# Designing a minibinder against ribosomal protein S23

The helical face of bacterial 30S ribosomal protein S23 posed a problem of mixed chemistry. Exposed aromatic rings and aliphatic side chains lay among amides, a histidine and charges of both signs. A binder had to cover the greasy patches without stranding the polar groups between them, since a polar group that loses its water needs a new partner.

Target sequence: MYTDFTQMPVWKKGMDIAVDVFFISNSLPRKEDYALTSQIRRSAESISANISEGFGRAETKDKTMFYKFSRGYETKNHLIYGNLVRYFELEKTQIIIAQIERLIHELNKIIKTLESNLPPTSHP

The starting design was a helical minibinder of 88 residues: MSIEEFVEEVVEELEELIEDEDYDEALSKAAELALEQYGDDPGYYLIGINAFGDASQDMAEAGSIDADEFLEKIAEHLQKALEEYQSQ

The predicted pose of the binder on its target:
């Protein structure tokens, strides 16, 4: 029961992922400034942004849609790519991917609860 | 084949995945198809990832998960990104 999206554990985890992505991408070569670096950072930042949008929506259909788009699949694929081309250390990417996997799991639980038509828990 | 023809093939490959909301598989397929079509330039993999991501952002802003609309957005972003990449 949350009065603000910054209290949501999934929002906090999304923000932590974005911070971790910033630091792992900080050492990418400059030729990637407008390619992988900007792309992975934007996708990671969108995780928490979509969670906050889903929290703010009144309609259950809108909430589930935003939570479905906040699961971080794009960021996960950027990490896999960066690892395959040896920009990233495998161990560091595995840690961040594990965080994304846990985020996906928790978001899927929220989505299933909302789709079962249970009213969101909210209090004045 | 032309970019337009390739984009139509991608849409066909993604249609069932998007209808089933198998977005992880759909994203990976878009990236893999782009890389396979245009050779071993890893930039095409990123183009596929980002076309899907930009389309999903458009869908979120529109407040919709309609599959036909989503596929249209993927096609639009993929075509634009391929045209820009190949014009560098």
């Amino acid at each position: 029961m949350y009065t603000d999206f910054t209290q949501m554990p999934v929002w906090k985890k999304g923000m932590d992922i974005a911070v971790d992505v910033f630091f792992i991408s900080n050492s990418l070569p400059r030729k990637e400034d407008y390619a992988l670096t900007s792309q992975i950072r934007r996708s990671a930042e969108s995780i928490s942004a979509n969670i906050s949008e889903g929290f703010g929506r009144a309609e259950t259909k809108d909430k589930t849609m935003f939570y479905k788009f906040s699961r971080g699949y794009e960021t996960k694929n950027h990490l896999i790519y960066g690892n395959l081309v040896r920009y990233f250390e495998l161990e560091k990417t595995q840690i961040i991917i594990a965080q994304i996997e846990r985020l996906i799991h928790e978001l899927n639980k929220i989505i299933k609860t909302l789709e079962s038509n249970l009213p969101p828990t909210s209090h004045p | 084949m032309s970019i337009e023809e390739f984009v139509e093939e991608v849409v066909e490959e993604l249609e069932e995945l998007i209808e089933d909301e198998d977005y992880d598989e759909a994203l990976s397929k878009a990236a893999e198809l782009a890389l396979e079509q245009y050779g071993d330039d890893p930039g095409y993999y990123l183009i596929g990832i980002n076309a899907f991501g930009d389309a999903s952002q458009d869908m979120a802003e529109a407040g919709s998960i309609d599959a036909d609309e989503f596929l249209e957005k993927i096609a639009e972003h993929l075509q634009k990104a391929l045209e820009e990449y190949q014009s560098q």

All structures and binding effects described here were computational predictions, and none was measured. A script chose the edits, and each mutant was made from, and compared with, the best design up to that point, called the parent sequence.

## Helix 2 and the loop before it

The first mutant combined L27F and G53A. The binder's Leu27, in helix 2, had packed against target Tyr73, Glu74 and Asn77, while its Gly53, in helix 3, only grazed Glu74. With these edits the binder was predicted to be a far weaker hit than the parent sequence. It could not be placed confidently on the target. Both edits added bulk near target Glu74, so crowding was plausible, though neither could be blamed individually.

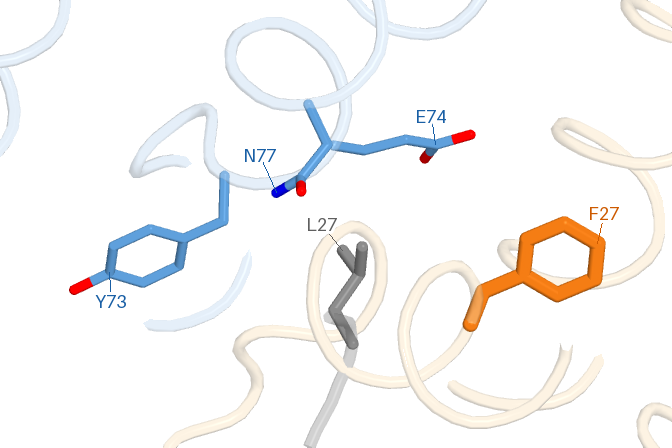
L27F beside target Tyr73, Glu74 and Asn77, with the mutant laid onto the earlier pose; in the close-ups the old side chain is gray, the new one orange and the target's residues blue. Dashes in these pictures mark polar contacts in a single prediction; only those that persist from model to model count as bonds in the text.

The single edit E21V replaced a loop glutamate that had formed a salt bridge with target Lys68. It rendered the binder more potent in the prediction and was carried forward. Val21 packed against Lys68, and the binder's Tyr23 gained contact with target Phe69. Lysine has a long hydrocarbon stem, and packing against it may have been worth more than an exposed salt bridge alone.

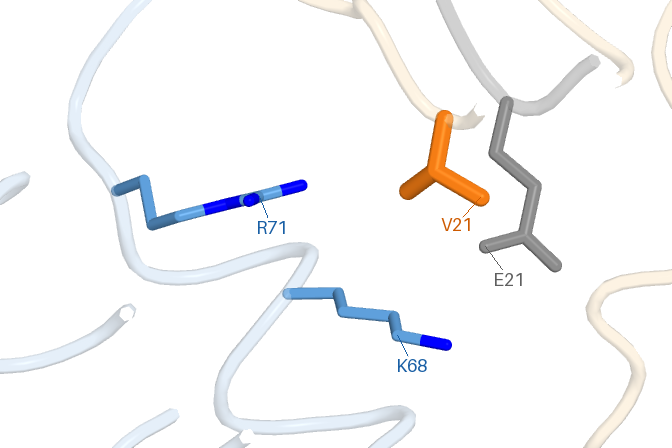
E21V with target Lys68 and Arg71.

Next came D24V, L27I and P42F. The binder's Asp24 had touched target Tyr73 and paired with Lys76, although it lay near the like charge of Glu101. Leu27 had rested on target Tyr73, Glu74 and Asn77, and Pro42, in helix 3, on Val85. The computed verdict was a severely impaired binder, with no reliable binding arrangement. Valine could not preserve the salt bridge, and the new β-branched side chains may have suited helix 2 poorly, but the ring at position 42 was also a suspect.

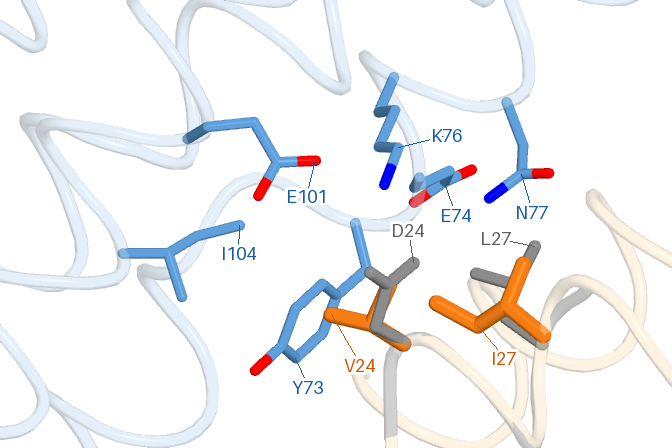
D24V and L27I, laid onto the earlier pose, near target Tyr73, Glu74, Lys76 and Asn77.

## Helix 3 and the aromatic patches

P42K, S56N and I65L changed binder residues that had touched target Val85, Phe69 and Lys68, respectively. This mutant was expected to bind much more weakly than the parent sequence. Lys42 lay on target Leu84 and Val85, Asn56 stayed on Phe69, and Leu65 moved onto Met65 and Phe69, while the binder's Ser28 lost its hydrogen bond to target Asn77. A charge beside a greasy patch may have been costly, but the contacts did not explain so large a drop.

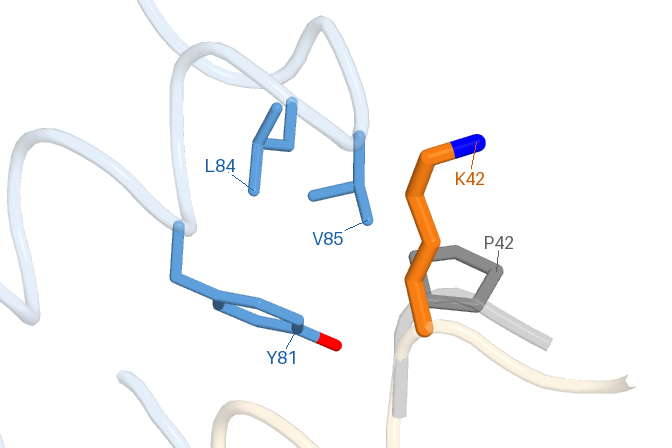
P42K beside target Tyr81, Leu84 and Val85.

Y45F was paired with G53S, both in helix 3. The binder's Tyr45 had hydrogen-bonded to target Asn77 and packed on Ile80, Tyr81 and Leu84; Gly53 had barely reached Glu74. The pair gave a far weaker predicted hit, and its position on the target was uncertain. Phenylalanine lacks tyrosine's hydroxyl, so a lost hydrogen bond was one likely cost, and a side chain in place of glycine was another.

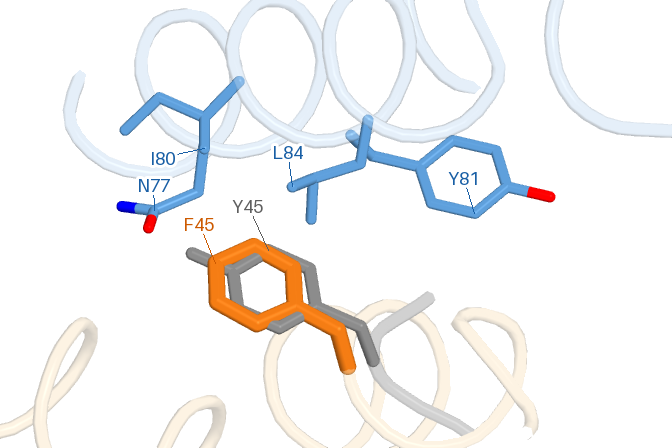
Y45F with target Asn77, Ile80, Tyr81 and Leu84.

Y23F and S56A each removed a hydroxyl. The binder's Tyr23, in helix 2, had lain against target Phe69 and Tyr73, and its Ser56 against Phe69. The edits rendered the modelled binder much less potent, and no dependable complex emerged. Neither hydroxyl had shown a hydrogen bond to the target in the parent sequence, so the known contacts left this result unexplained.

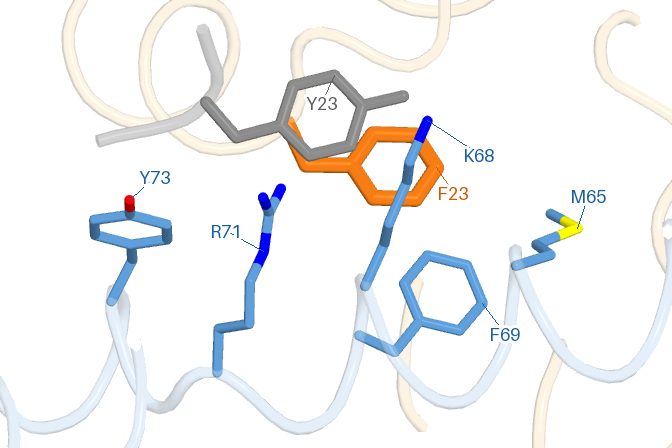
Y23F among target Met65, Lys68, Phe69, Arg71 and Tyr73.

Another mutant carried S28N, A60M and I65T. On the binder, Ser28 in helix 2 had hydrogen-bonded to target Asn77, Ala60 in helix 3 had touched Phe69, and Ile65 in the following loop had packed on Lys68. The predicted verdict was an improved binder, and all three edits entered the parent sequence. Asn28 kept the bond to target Asn77, Met60 spread across target Asn50, Phe66 and Phe69, and Thr65 met target Met65. The binder's Phe52 also gained contact with target Tyr73. A flexible methionine can mould itself to aromatic rings, which may have helped, although its contribution was not isolated.

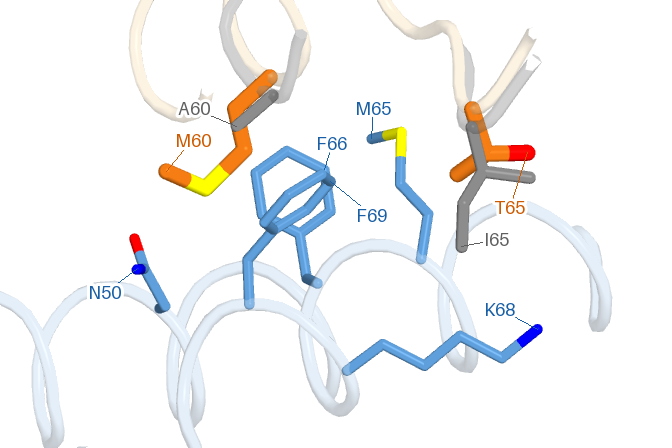
A60M and I65T with target Asn50, Met65, Phe66, Lys68 and Phe69.

I49M, N50T and S56L all fell in helix 3. The binder's Ile49 had packed on target Asn77 and His78, its Asn50 had hydrogen-bonded to Gln39 and His78, and its Ser56 had touched Phe69. The mutant was computed to be a far weaker binder than the parent sequence and had no convincing docked position. Threonine was probably too short to reproduce the amide's bonds, and methionine and leucine may have needed more room than was available.

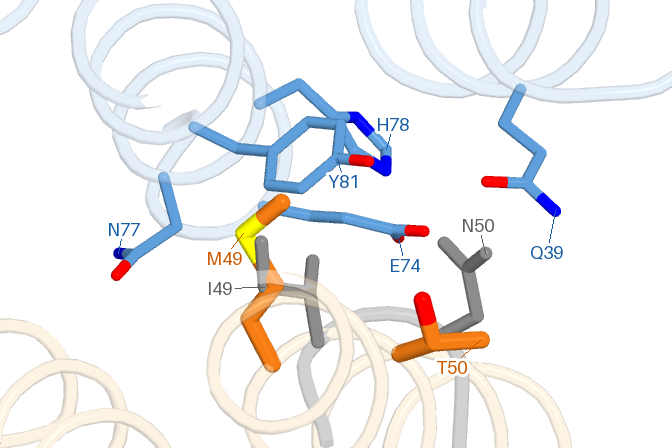
I49M and N50T near target Gln39, Glu74, Asn77, His78 and Tyr81.

Y45M, N50Y and S56I revisited this helix. They removed the binder's tyrosine from target Asn77, Ile80, Tyr81 and Leu84, its asparagine from Gln39 and His78, and its serine from Phe69. The result was a much weaker predicted hit, again without a trustworthy pose. Replacing two hydrogen-bonding side chains at once probably left polar target groups unsatisfied, though the edits could not be separated.

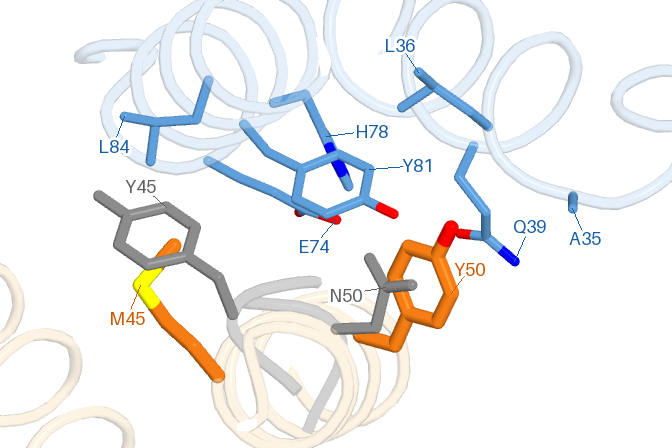
N50Y and Y45M with target Leu36, Gln39, His78, Tyr81 and Leu84.

## The edges of the interface

L46E and T65S altered the binder's Leu46, which had packed on target Tyr81 from helix 3, and Thr65, which had touched target Met65. They rendered the binder neither more nor less potent in the prediction, so the parent sequence stayed unchanged. Glu46 still packed on Tyr81, while Ser65 touched target Met65 and Phe69 and hydrogen-bonded to Lys68. The binder's Tyr23 also reached Lys68, but its Asn50 lost the bond to target His78 and its Met60 left target Asn50. Gains and losses may have cancelled.

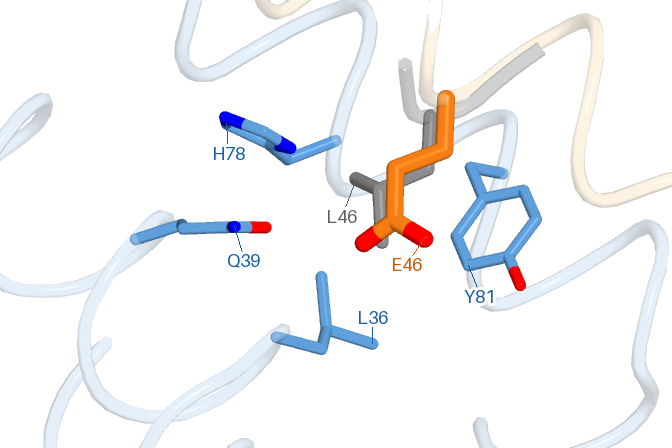
L46E beside target Leu36, Gln39, His78 and Tyr81.

G43Q, I49V and Q57E were spread along helix 3. The binder's Gly43 had only brushed target Tyr81, Ile49 had packed on Asn77 and His78, and Gln57 had lacked a steady partner. The modelled verdict was an improved binder, which became the parent sequence. Gln43 hydrogen-bonded to target Tyr81, Glu57 formed a salt bridge with target Arg42, and the smaller Val49 kept the isoleucine's contacts. Met60 also reached target Met65. The gain plausibly came from giving two little-used positions polar partners while preserving the packing between them.

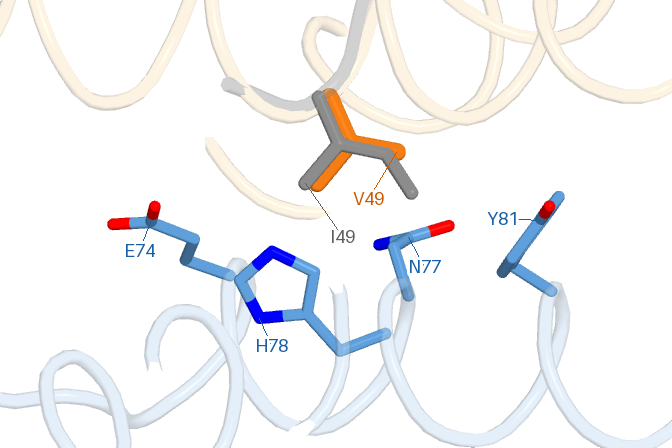
I49V with target Glu74, Asn77, His78 and Tyr81.

V21Q, Y23E and M60I followed. The binder's Val21 had packed on target Lys68 and made a backbone hydrogen bond with Arg71. Its Tyr23 had covered target Phe69 and Tyr73, and its Met60 had touched target Asn50, Met65, Phe66 and Phe69. This mutant was predicted to bind more weakly than the parent sequence. Gln21 hydrogen-bonded to Lys68, and Glu23 paired with Arg71 while keeping Tyr73 but not Phe69. Ile60 reached only the two phenylalanines, and the binder's Phe52 left Tyr73. The new polar links apparently did not repay the lost packing.

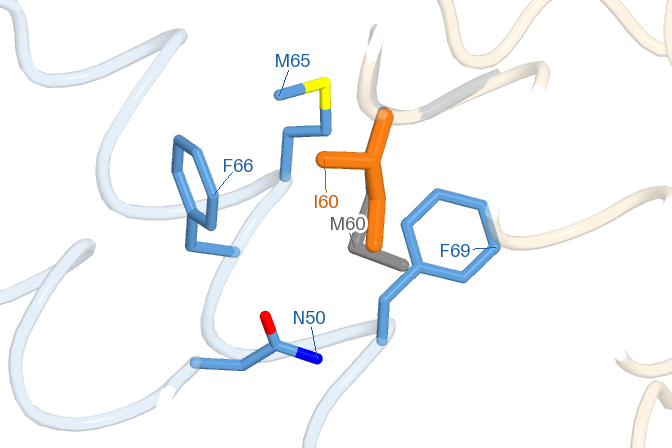
M60I with target Asn50, Met65, Phe66 and Phe69.

V21E restored the original loop residue, and L27V shortened a side chain in helix 2. The binder's Val21 had contacted target Lys68 and Arg71, and its Leu27 had touched Tyr73, Glu74 and Asn77. With these edits the binder was a stronger predicted hit, and both were kept. Glu21 now combined packing and a salt bridge on Lys68 and retained the backbone bond with Arg71, despite lying near target Glu115. Val27 touched only Tyr73. Elsewhere on the binder, Asp24 reached target Ile104, Ser56 hydrogen-bonded to Tyr73, and Thr65 met Phe69. Since glutamate had earlier been outdone by valine at position 21, its value probably depended on its surroundings, and the smaller residue at 27 may have let the helices settle differently.

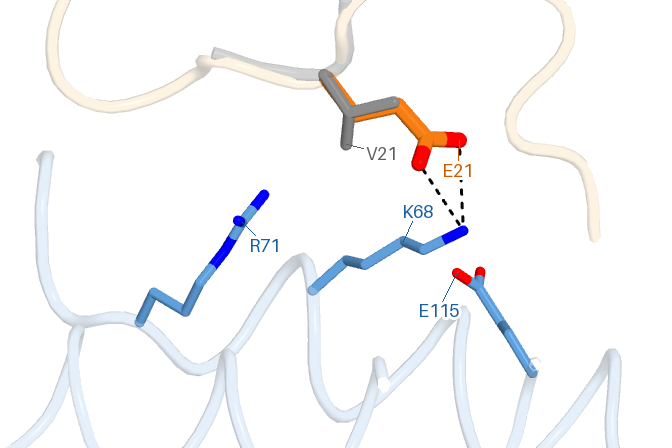
V21E with target Lys68, Arg71 and Glu115.

## Hydrogen bonds and rings across the face

S56A, E57Q and T65I came together. The binder's Ser56 had touched target Phe69 and bonded to Tyr73, Glu57 had paired with Arg42, and Thr65 had packed on Met65 and Phe69. The edits rendered the binder far less potent in the prediction, and its placement became unreliable. Alanine's side chain cannot hydrogen-bond and glutamine carries no charge, so the loss of both polar links was a reasonable explanation.

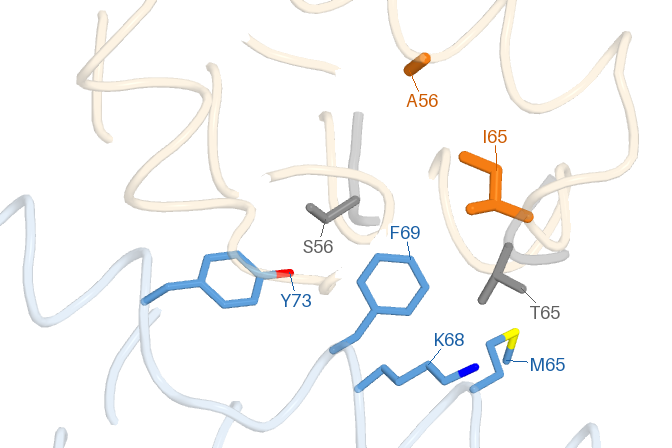
T65I and S56A, laid onto the earlier pose, with target Met65, Lys68, Phe69 and Tyr73.

Y45W and E57F introduced larger rings into helix 3. The binder's Tyr45 had bonded to target Asn77 and packed there and on Ile80, Tyr81 and Leu84, while Glu57 had held target Arg42. The computed verdict was a greatly impaired binder. Trp45 kept most of the packing and bonded to the backbone of Asn77, but Phe57 found no steady partner. The binder's Glu21, Asp24 and Ser56 lost their links to target Arg71, Ile104 and Tyr73, respectively, and Asp24 again lay near target Glu101. Beyond the missing salt bridge, the bulkier indole may have shifted the whole binder.

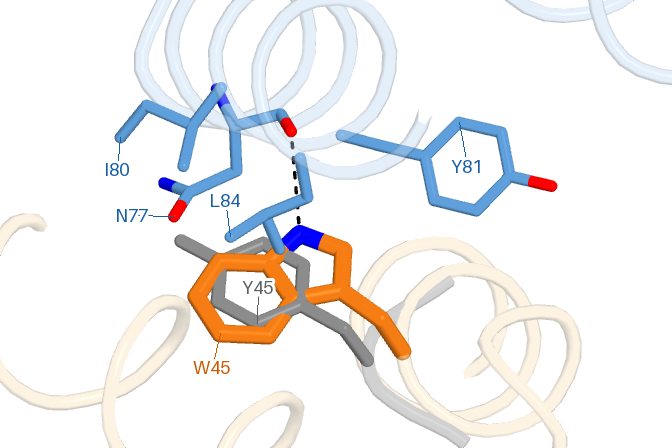
Y45W with target Asn77, Ile80, Tyr81 and Leu84.

In the mutant with E21G, F52I and M60F, the old binder residues had served different patches: Glu21 contacted target Lys68 and Arg71, Phe52 in helix 3 packed on Tyr73, and Met60 on Asn50, Phe66 and Phe69. It was expected to be a much weaker binder than the parent sequence. Gly21 kept only the backbone bond, Ile52 made no lasting contact, and Phe60 touched target Asn50, Glu53 and Phe66 but not Phe69. The binder's Tyr23 moved from Tyr73 toward Lys68, and its Asp24 lost target Lys76 and Ile104. Poorer coverage of the target's central rings probably contributed.

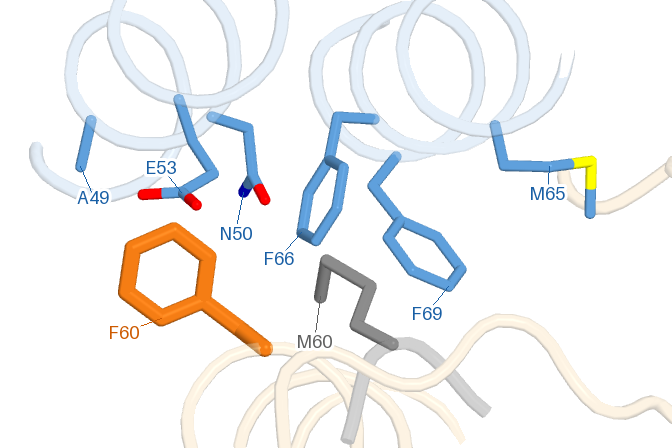
M60F near target Asn50, Glu53, Met65, Phe66 and Phe69.

Y23F and F52I changed two binder rings that had both touched target Tyr73, with Tyr23 also on Phe69. The pair gave a weaker predicted hit than the parent sequence. Phe23 retained both contacts, whereas Ile52 again had none. The binder's Val27 gained target Asn77, but Asp24, Val49 and Thr65 lost Ile104, His78 and Phe69, respectively. Isoleucine seemed unable to match the reach of the ring at 52, although the missing hydroxyl at 23 could also have mattered.

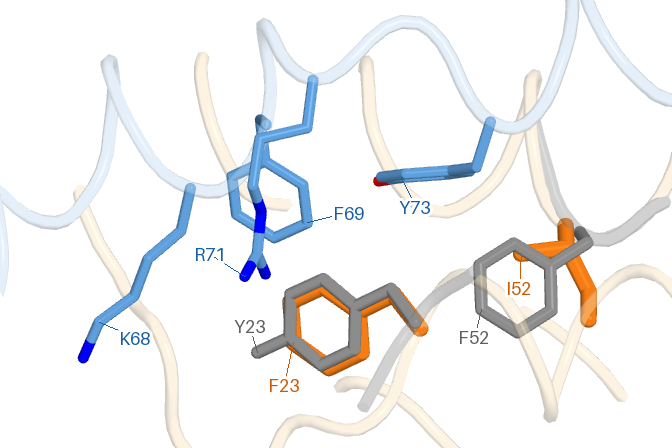
Y23F and F52I with target Lys68, Phe69, Arg71 and Tyr73.

N28I and G53S replaced the binder's Asn28, which had hydrogen-bonded to target Asn77, and Gly53, which had scarcely touched Glu74. They rendered the modelled binder much less potent. Ile28 hardly met Asn77, while Ser53 packed on Glu74. New contacts appeared, including a salt bridge from the binder's Asp54 to target Arg42, but its Glu21, Asp24 and Phe52 lost links to Arg71, Ile104 and Tyr73. Isoleucine offered the target amide no partner, and the serine may have wedged the surfaces apart.

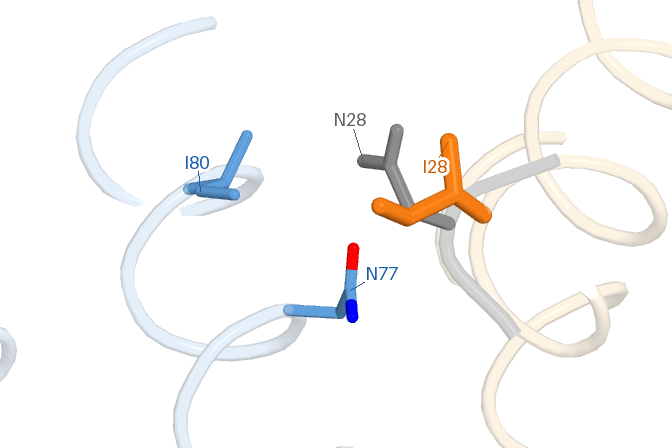
N28I beside target Asn77 and Ile80.

P42I, L46E and G53N changed binder residues that had packed on target Val85, packed on Tyr81 and skimmed Glu74, respectively. The predicted verdict was a severely impaired binder, for which no credible bound structure was found. L46E had been tolerated alongside T65S, so suspicion fell more on losing the proline or filling the space beside the glycine.

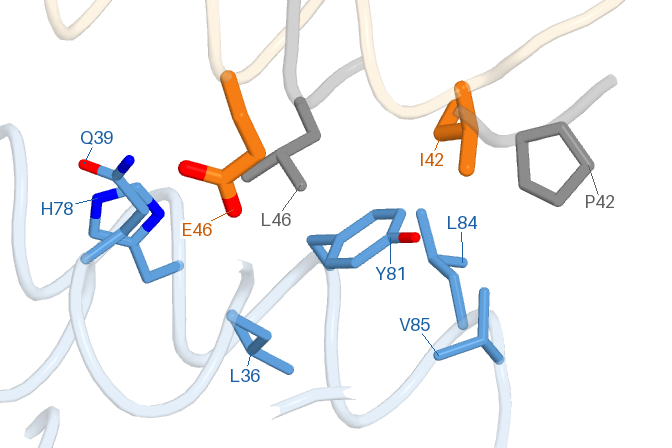
L46E and P42I with target Leu36, Gln39, His78, Tyr81, Leu84 and Val85.

## What this target wants from a binder

The best design was the parent sequence established by V21E and L27V. It had a confidently modelled interface and was predicted to bind far better than the start, from which it differed by L27V, S28N, G43Q, I49V, Q57E, A60M and I65T.

Final sequence: MSIEEFVEEVVEELEELIEDEDYDEAVNKAAELALEQYGDDPQYYLIGVNAFGDASEDMMEAGSTDADEFLEKIAEHLQKALEEYQSQ

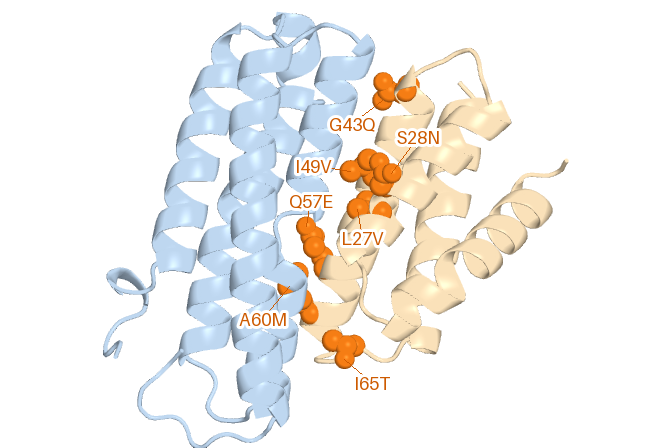
The whole final complex, with the target in pale blue, the binder in pale orange and side chains that differ from the start as orange spheres.

Most edits were tested in groups, so preferences at single positions remained inferences. The predictions favored covering target Phe69 and Tyr73 with aromatic rings at binder positions 23 and 52, supported by a compact valine at 27 and a flexible methionine at 60 that also reached Phe66. Further along the face, they favored tyrosine at binder position 45, to pack on target Ile80, Tyr81 and Leu84 while bonding to Asn77, with valine at 49 nearby.

For the target's polar groups, the predictions favored matched partners on the binder: Asn28 for Asn77, Gln43 for Tyr81, Asn50 for Gln39 and His78, and a small Ser56 for Tyr73. Binder acids at 24 and 57 answered target Lys76 and Arg42, and position 21 did best with a side chain that packed on Lys68, with or without a salt bridge. Binder positions 46 and 65 appeared more forgiving.

The predictions disfavored trading packing on the central rings for charge, and replacing hydrogen-bonding side chains with greasy ones. Every mutant that replaced the binder's Pro42, Tyr45, Asn50, Gly53 or Ser56 was computed to bind far more weakly, always in company with other edits, so the favored course was to keep those residues and avoid added bulk opposite target Glu74.